The target was the bacterial large ribosomal subunit protein bL9, or possibly one domain of it.

Target sequence: MEVILLQRVEKLGKMGDVVNVRTGYARNFLLPKKVALRATKENISHFDKEKATLEKLNVKHKEEAEILGSRLEDSMAVLIRQASESGQLYGSISARDIATALNNEHITKNNVKIDHPIKTIGIHTVRLQLHPEVSVQIKVNAAMSEDEAKAQAKTFEHLTTNVEEKNEEKKAKETKEAKADKGPNKPKETEEAEGTAEE

Starting minibinder sequence: GKRKEALREFLFKLREFYEERGGGMQPSEIQEAYDYVEEKTGVDPDAEENFELFSKAFRFFEKYEDDEEYYELAEEFVKRQ

Computed backbone of the complex, before any changes:
């Protein structure tokens, strides 16, 4: 089925693109959610007439999302959970749990994008998608108690201050044994990975 | 048969994506679930004879996506088809 996108869709296209998609995907998701229209001559013509208005709204919503994102970037959602002696959580942390902990009227579970399941105690990074073209990173502080959460937050804050400007340095963790063995961490750590080094 | 197996694979794949995201899903993963079913089972969920059934299954997923007993409910849904 051919559809015209009314907004950016990751891995599919941008506003105004005509793309071919599975019929079930279009009829059960893209069309009912008003993410796209059928690519009929009428709808394409209507989109062309409305394009300037839709682009203005997209720019406005994007700008609003960027402002919200700048206030929320690197915010910390604190979640108190039980864990084993090894630090493994007995359950997983959900997007809803994170949204609730952020306690922001503009954030719901649908904004929270967890790329990898959160299954351990510690500070984790997840994304908030605030607009199709705007996402920011936040921290999830999974701890067994409020006191542990505060300690983890202070440790993280101290490390962040020492590595300032390192928003993107939150990096690839280094492998266990290889992390310790490689020895060359200082130069690489300063340049590319700037992330949390496990040395 | 094959249609019921395909339906089961569809519902399970959608929930697996949902759980991997901690209770969310990327829009592209929905289309990936449709592709996965056809690749794995040979059943085309968009074929005329299958379309309404798989649309009903997607609505089932949307209704029960947060339910802890999803897999049991999904098996019952498949049995009734």
């Amino acid at each position: 089925m051919e559809v015209i996108l009314l907004q950016r869709v990751e891995k599919l296209g941008k506003m105004g693109d005509v793309v071919n998609v599975r019929t079930g995907y279009a009829r059960n998701f893209l069309l009912p959610k008003k993410v796209a229209l059928r690519a009929t001559k009428e709808n394409i013509s209507h989109f062309d007439k409305e394009k300037a208005t839709l682009e203005k709204l997209n720019v406005k919503h994007k700008e609003e999302a960027e402002i919200l994102g700048s206030r929320l970037e690197d915010s910390m959602a604190v979640l108190i959970r039980q864990a084993s002696e090894s630090g493994q959580l007995y359950g997983s942390i959900s997007a809803r749990d994170i949204a609730t902990a952020l306690n922001n009227e503009h954030i719901t579970k649908n904004n929270v994008k967890i790329d990898h399941p959160i299954k351990t105690i510690g500070i984790h990074t997840v994304r908030l998608q605030l607009h199709p073209e705007v996402s920011v990173q936040i921290k999830v502080n999974a701890a067994m108690s409020e006191d542990e959460a505060k300690a983890q937050a202070k440790t993280f804050e101290h490390l962040t201050t020492n590595v300032e400007e390192k928003n993107e340095e939150k990096k690839a963790k280094e492998t266990k044994e290889a992390k310790a063995d490689k020895g060359p961490n200082k130069p690489k750590e300063t340049e590319e990975a700037e992330g949390t080094a496990e040395e | 048969g094959k249609r019921k197996e395909a339906l089961r694979e569809f519902l399970f794949k959608l929930r697996e994506f949902y759980e991997e995201r901690g209770g969310g899903m990327q829009p592209s993963e929905i289309q990936e679930a449709y592709d996965y079913v056809e690749e794995k089972t040979g059943v085309d969920p968009d074929a005329e004879e299958n379309f309404e059934l798989f649309s009903k299954a997607f609505r089932f997923f949307e209704k029960y996506e947060d339910d802890e007993e999803y897999y049991e409910l999904a098996e019952e849904f498949v049995k009734r088809q």

All structures and outcomes here were computed, and none was checked by experiment.

Given Q26H and S28D, the binder was predicted to bind the target better. In a binder loop, Gln26 had only grazed the target, whereas His26 hydrogen-bonded to target Asp115. In helix 2, Asp28 kept the serine's packing against target Lys11 and added a salt bridge, which binder Glu32 gave up. Either edit may have helped, and this mutant became the template.

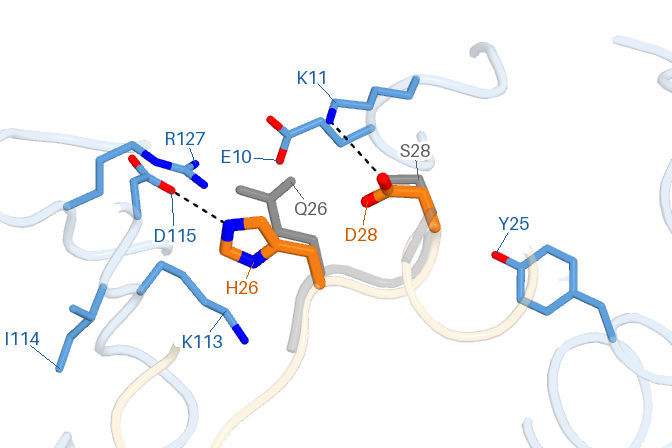
S28D and Q26H near target Lys11 and Asp115, with old side chains gray, new ones orange and target residues blue. In every panel, a dashed line is a polar contact in that particular model; the text follows the consensus of the predictions, so the two can differ.

When the template took on D44S and F58L, the result was a large loss of predicted binding. Neutral Ser44 could not replace the loop aspartate's salt bridge to target Arg22. In helix 3, Phe58 had covered target Asn28 and Phe29, but the smaller leucine reached only Asn28. Both edits were dropped.

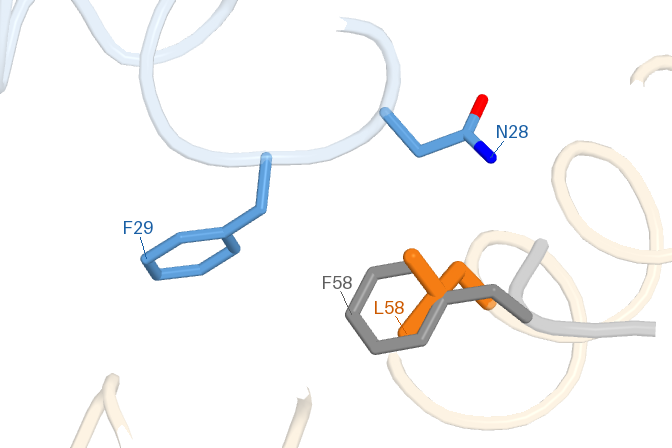
F58L beside target Asn28 and Phe29.

G24N with F51L raised the predicted affinity. The loop glycine had made no steady contact, while Asn24 hydrogen-bonded to the backbone of target Lys109, Asn110 and Val112, and binder Gly23 also bonded to Lys109. These gains apparently outweighed the loss of the His26 hydrogen bond and, in helix 3, of packing between position 51 and target Arg27. The mutant became the template.

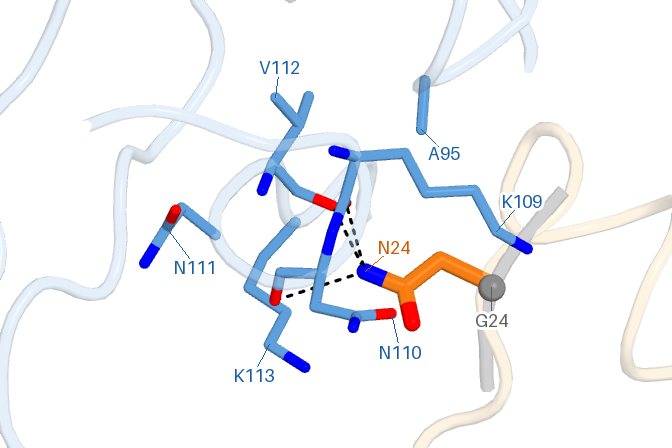
G24N beside target Lys109, Asn110 and Val112.

With D28W and Y34V applied, predicted binding went down. Trp28 lay against target Glu10 and Lys11 but could form no salt bridge. Further along helix 2, Tyr34 had packed on target Arg22 and Gly24 and hydrogen-bonded to Asn28; short, nonpolar valine kept only the Arg22 contact. The template stood.

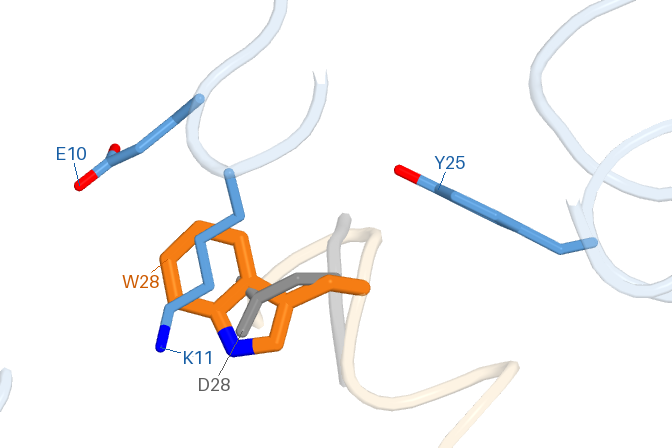
D28W beside target Glu10 and Lys11.

The R21N, D28H mutant's engagement with the target was predicted to weaken. From helix 1, Arg21 had hydrogen-bonded to the backbone of target Asp115, but the shorter asparagine merely brushed Ile114. His28 still touched target Lys11, without the salt bridge. Neither edit was kept.

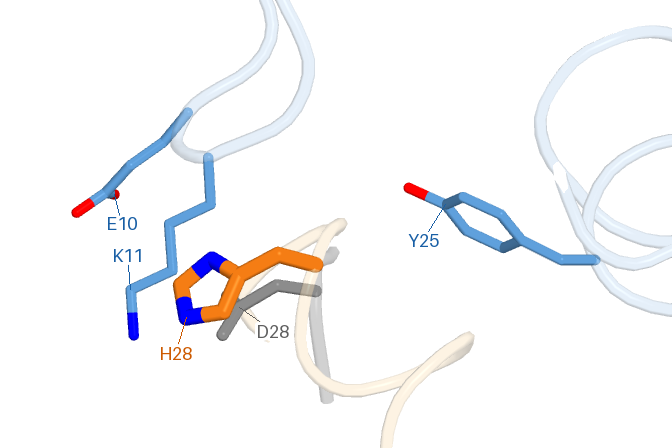
D28H beside target Glu10 and Lys11.

Given N24L and Y34L, the binder was expected to bind far worse. Leu24 rested on target Asn110 but lacked the amide that had bonded to the target backbone. Leu34 preserved the tyrosine's packing, though not its hydrogen bond to target Asn28. Packing alone seemed a poor substitute for these polar contacts, and the mutant was set aside.

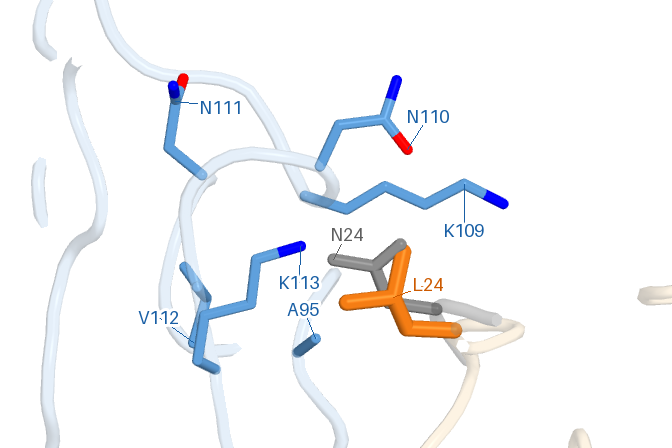
N24L beside target Lys109, Asn110 and Val112.

Taking on N24S and D28G left predicted binding about the same. Ser24 retained the hydrogen bonds to the backbone of target Lys109 and Val112, suggesting that a small hydroxyl could stand in for the amide. Gly28 lost contact with target Lys11, so that salt bridge appeared dispensable, at least alongside Ser24. The template was unchanged.

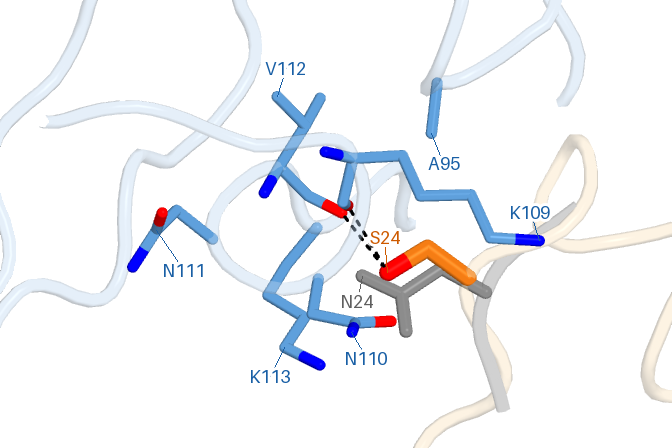
N24S beside target Lys109 and Val112.

E29N with L51F increased the modelled affinity. Position 29, in helix 2, made no steady target contact before or after. The restored Phe51 packed on target Arg27 as well as Thr23, plausibly because a broad ring suits an arginine side chain, although an indirect effect of Asn29 could not be excluded. Elsewhere, binder His26 settled against target Lys113, and Asn24 lost its bond to target Asn110. This mutant became the template.

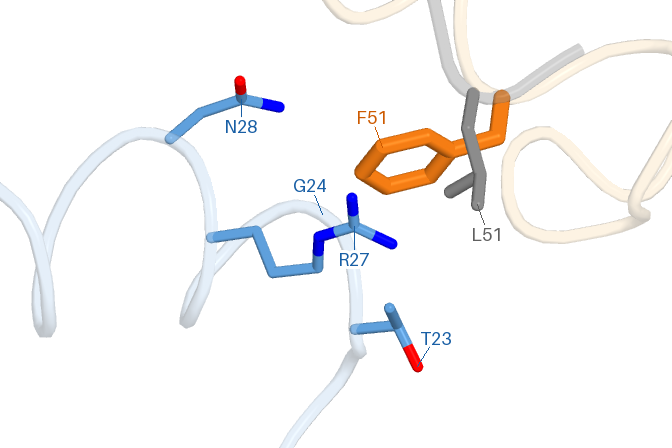
L51F beside target Thr23 and Arg27.

Once G23E and D35E were applied, predicted binding fell sharply. The loop's Glu23 lost the backbone hydrogen bond that glycine had made to target Lys109. Glu35, in helix 2, kept the aspartate's charge but not its salt bridge to target Arg22. The binder shifted, and its Tyr18, Glu20 and Arg21 lost contacts too, so a precise fit may have mattered at either edited site. Both edits were discarded.

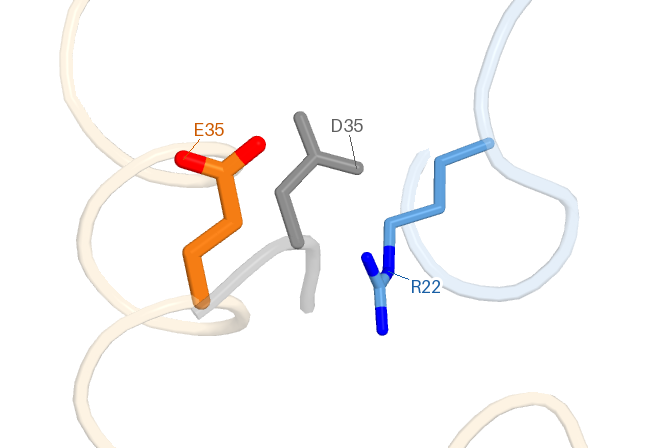
D35E beside target Arg22.

The P27L, Y34A mutant was predicted to engage the target much more weakly. In helix 2, Leu27 preserved the proline's contacts with target Tyr25 and Phe29 and also reached Val9. Ala34 lost the tyrosine's contacts with target Gly24 and Asn28, and binder Asp46 lost its bond to target Thr23. Those losses, or the removal of proline's rigidity, may have outweighed the extra packing. The template remained.

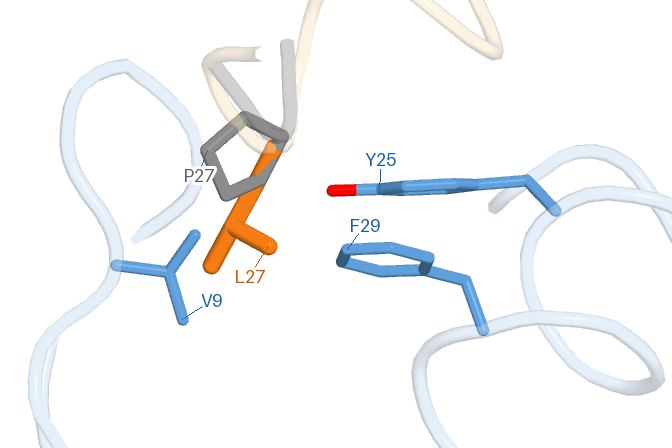
P27L beside target Val9, Tyr25 and Phe29.

Given E38R and D46S, the binder was predicted to bind far worse, and it could not be placed reliably on the target. Glu38 in helix 2 and Asp46 in the following loop had both formed salt bridges with target Arg22, and Asp46 had also bonded to the backbone of Thr23 and Gly24. Reversing one charge and removing the other probably dismantled this acidic cradle. Neither edit was retained.

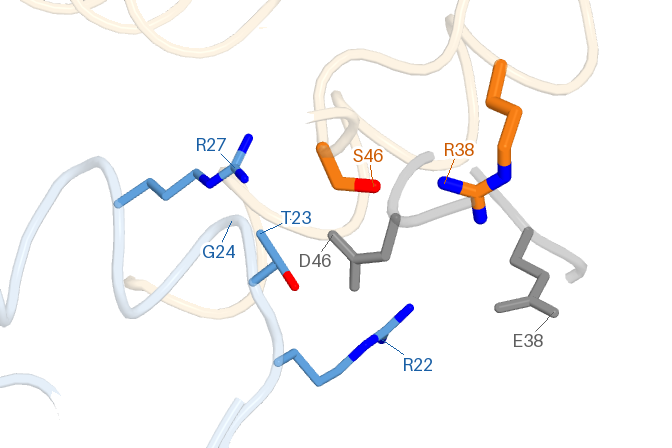
D46S and E38R near target Arg22, Thr23 and Gly24.

When the template took on D28R and R59L, the result was a steep loss of computed binding. Arg28 put a positive charge beside target Lys11, replacing attraction with likely repulsion. In helix 3, Arg59 had only skimmed target Asn28, and leucine made no steady contact. Since glycine had been tolerated at position 28, the charge clash seemed a likelier cause than the missing bridge. The mutant was dropped.

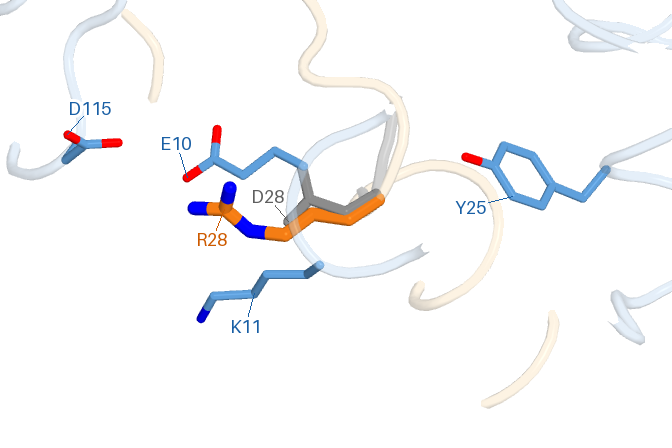
D28R beside target Glu10 and Lys11.

R21D with I30F greatly lowered the predicted affinity. Asp21 lost the arginine's bond to the backbone of target Asp115. In helix 2, Ile30 had fitted against target Tyr25 and Phe29; the bulkier Phe30 kept Tyr25 but traded Phe29 for Gly24 and Asn28. It may have crowded its neighbors, since binder Tyr34 and Asp46 lost hydrogen bonds nearby. The template was kept.

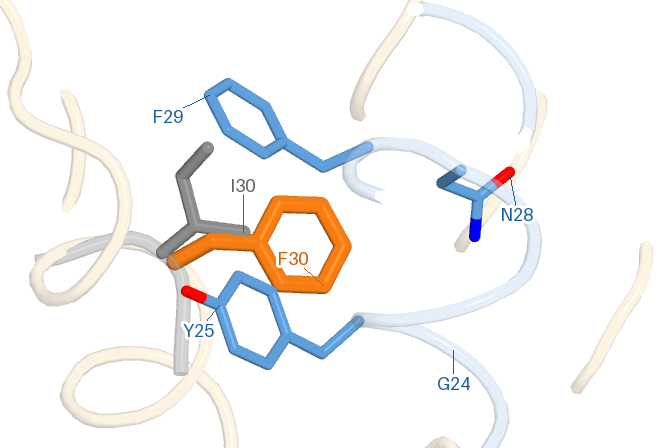
I30F among target Gly24, Tyr25, Asn28 and Phe29.

With R21Q and Y34E applied, modelled binding dropped steeply. Glutamine, like the earlier replacements for Arg21, failed to bond to target Asp115. Glu34 gained a salt bridge to target Arg22 but gave up the hydrogen bond to Asn28. Another acid evidently did not compensate, perhaps because Arg22 was already well supplied. These edits were not carried forward.

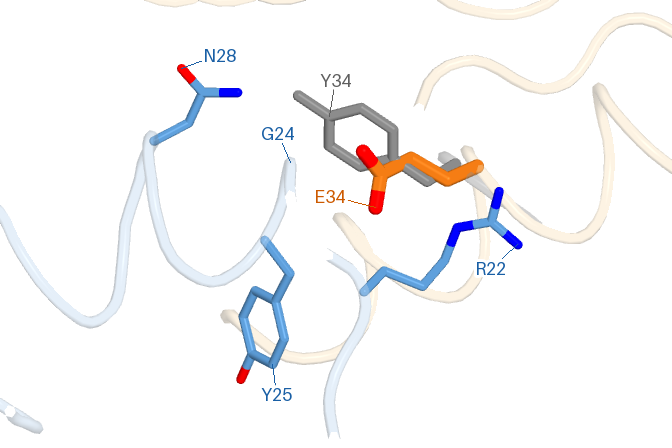
Y34E beside target Arg22, Gly24 and Asn28.

The F51N, S55V mutant's predicted engagement with the target faded. Asn51 hydrogen-bonded to target Arg27 but lost the ring's packing on Thr23. A turn along helix 3, Val55 packed on Arg27 in place of the serine's hydrogen bond to target Asn28. Even with a new salt bridge from binder Glu52 to Arg27, the exchange appeared unfavorable, and the template stayed.

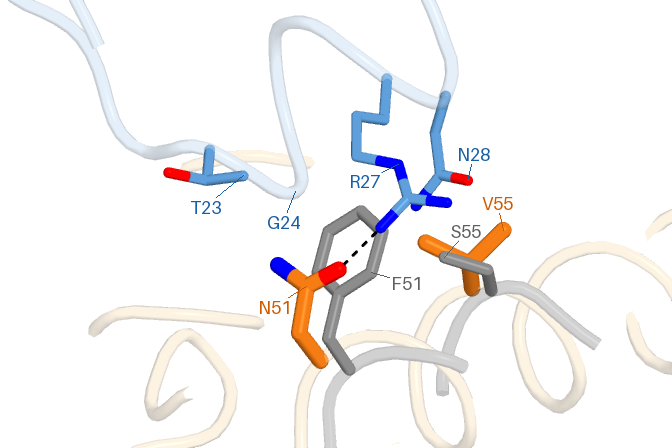
F51N and S55V near target Thr23, Arg27 and Asn28.

Given G22N and P27V, the binder was expected to bind much worse. Asn22 kept the loop's backbone bond to target Ala95 and added packing on Ile114, while Val27 reproduced the proline's contacts. The direct contacts thus did not explain the result. Binder Glu20, Arg21 and Gly23 all lost contacts, however, suggesting a disturbed loop. The mutant was set aside.

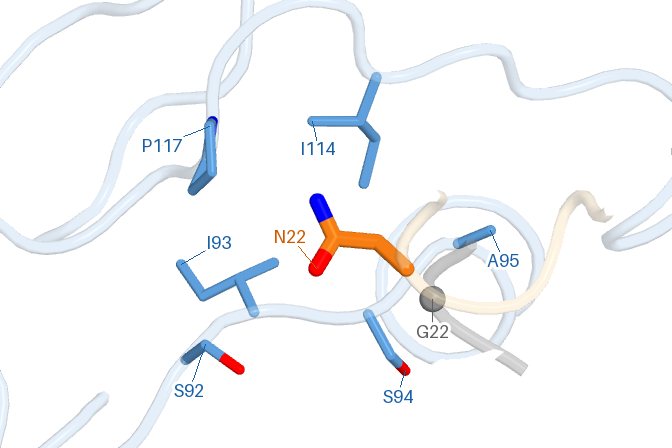
G22N beside target Ala95 and Ile114.

Taking on I30F and D46R brought a large loss of predicted binding, with no dependable placement of the binder. Arg46 put a positive charge where aspartate had paired with target Arg22 and bonded to the adjoining backbone, and Phe30 again added bulk where isoleucine had met target Tyr25 and Phe29. Both changes plausibly hurt, and neither was kept.

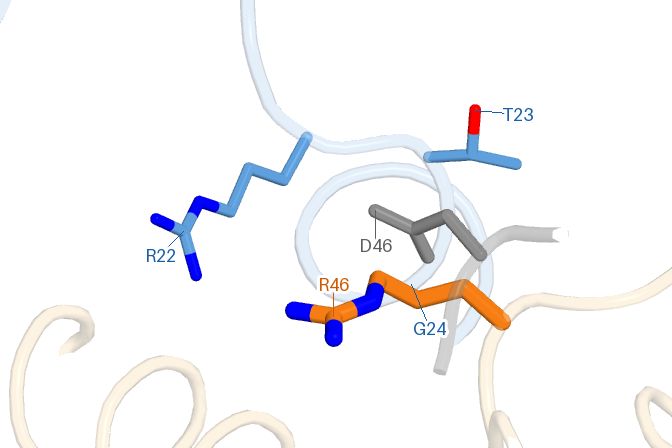
D46R near target Arg22, Thr23 and Gly24.

The best design carried G24N, Q26H, S28D and E29N, with Phe51 restored. It was predicted to bind far better than the start, through a confidently modelled interface.

Final sequence: GKRKEALREFLFKLREFYEERGGNMHPDNIQEAYDYVEEKTGVDPDAEENFELFSKAFRFFEKYEDDEEYYELAEEFVKRQ

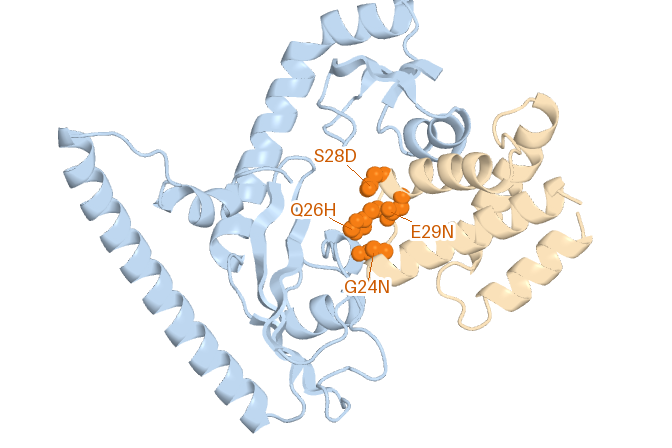
The final complex, with the target pale blue, the binder pale orange and side chains that differ from the start as orange spheres.

Because edits came in pairs, the preferences at single positions remained inferences. The predictions favored surrounding target Arg22 with the binder's acidic Asp35, Glu38, Asp44 and Asp46. Along target residues 23 to 29, they favored the binder's compact Pro27 and Ile30, aromatic Phe51 and Phe58, and hydrogen-bonding Tyr34 and Ser55, with Gln31 holding the backbone of target Arg22. At the patch around target Ala95 and Lys109 to Asp115, they favored a long arginine at binder position 21, glycines at 22 and 23, and a small polar asparagine or serine at 24. Near target Lys11, binder position 28 suited aspartate and tolerated glycine. The predictions disfavored positive charge facing target Arg22 or Lys11, extra bulk at binder positions 22, 23 and 30, and nonpolar replacements for the binder's hydrogen-bonding side chains at 24, 34 and 55.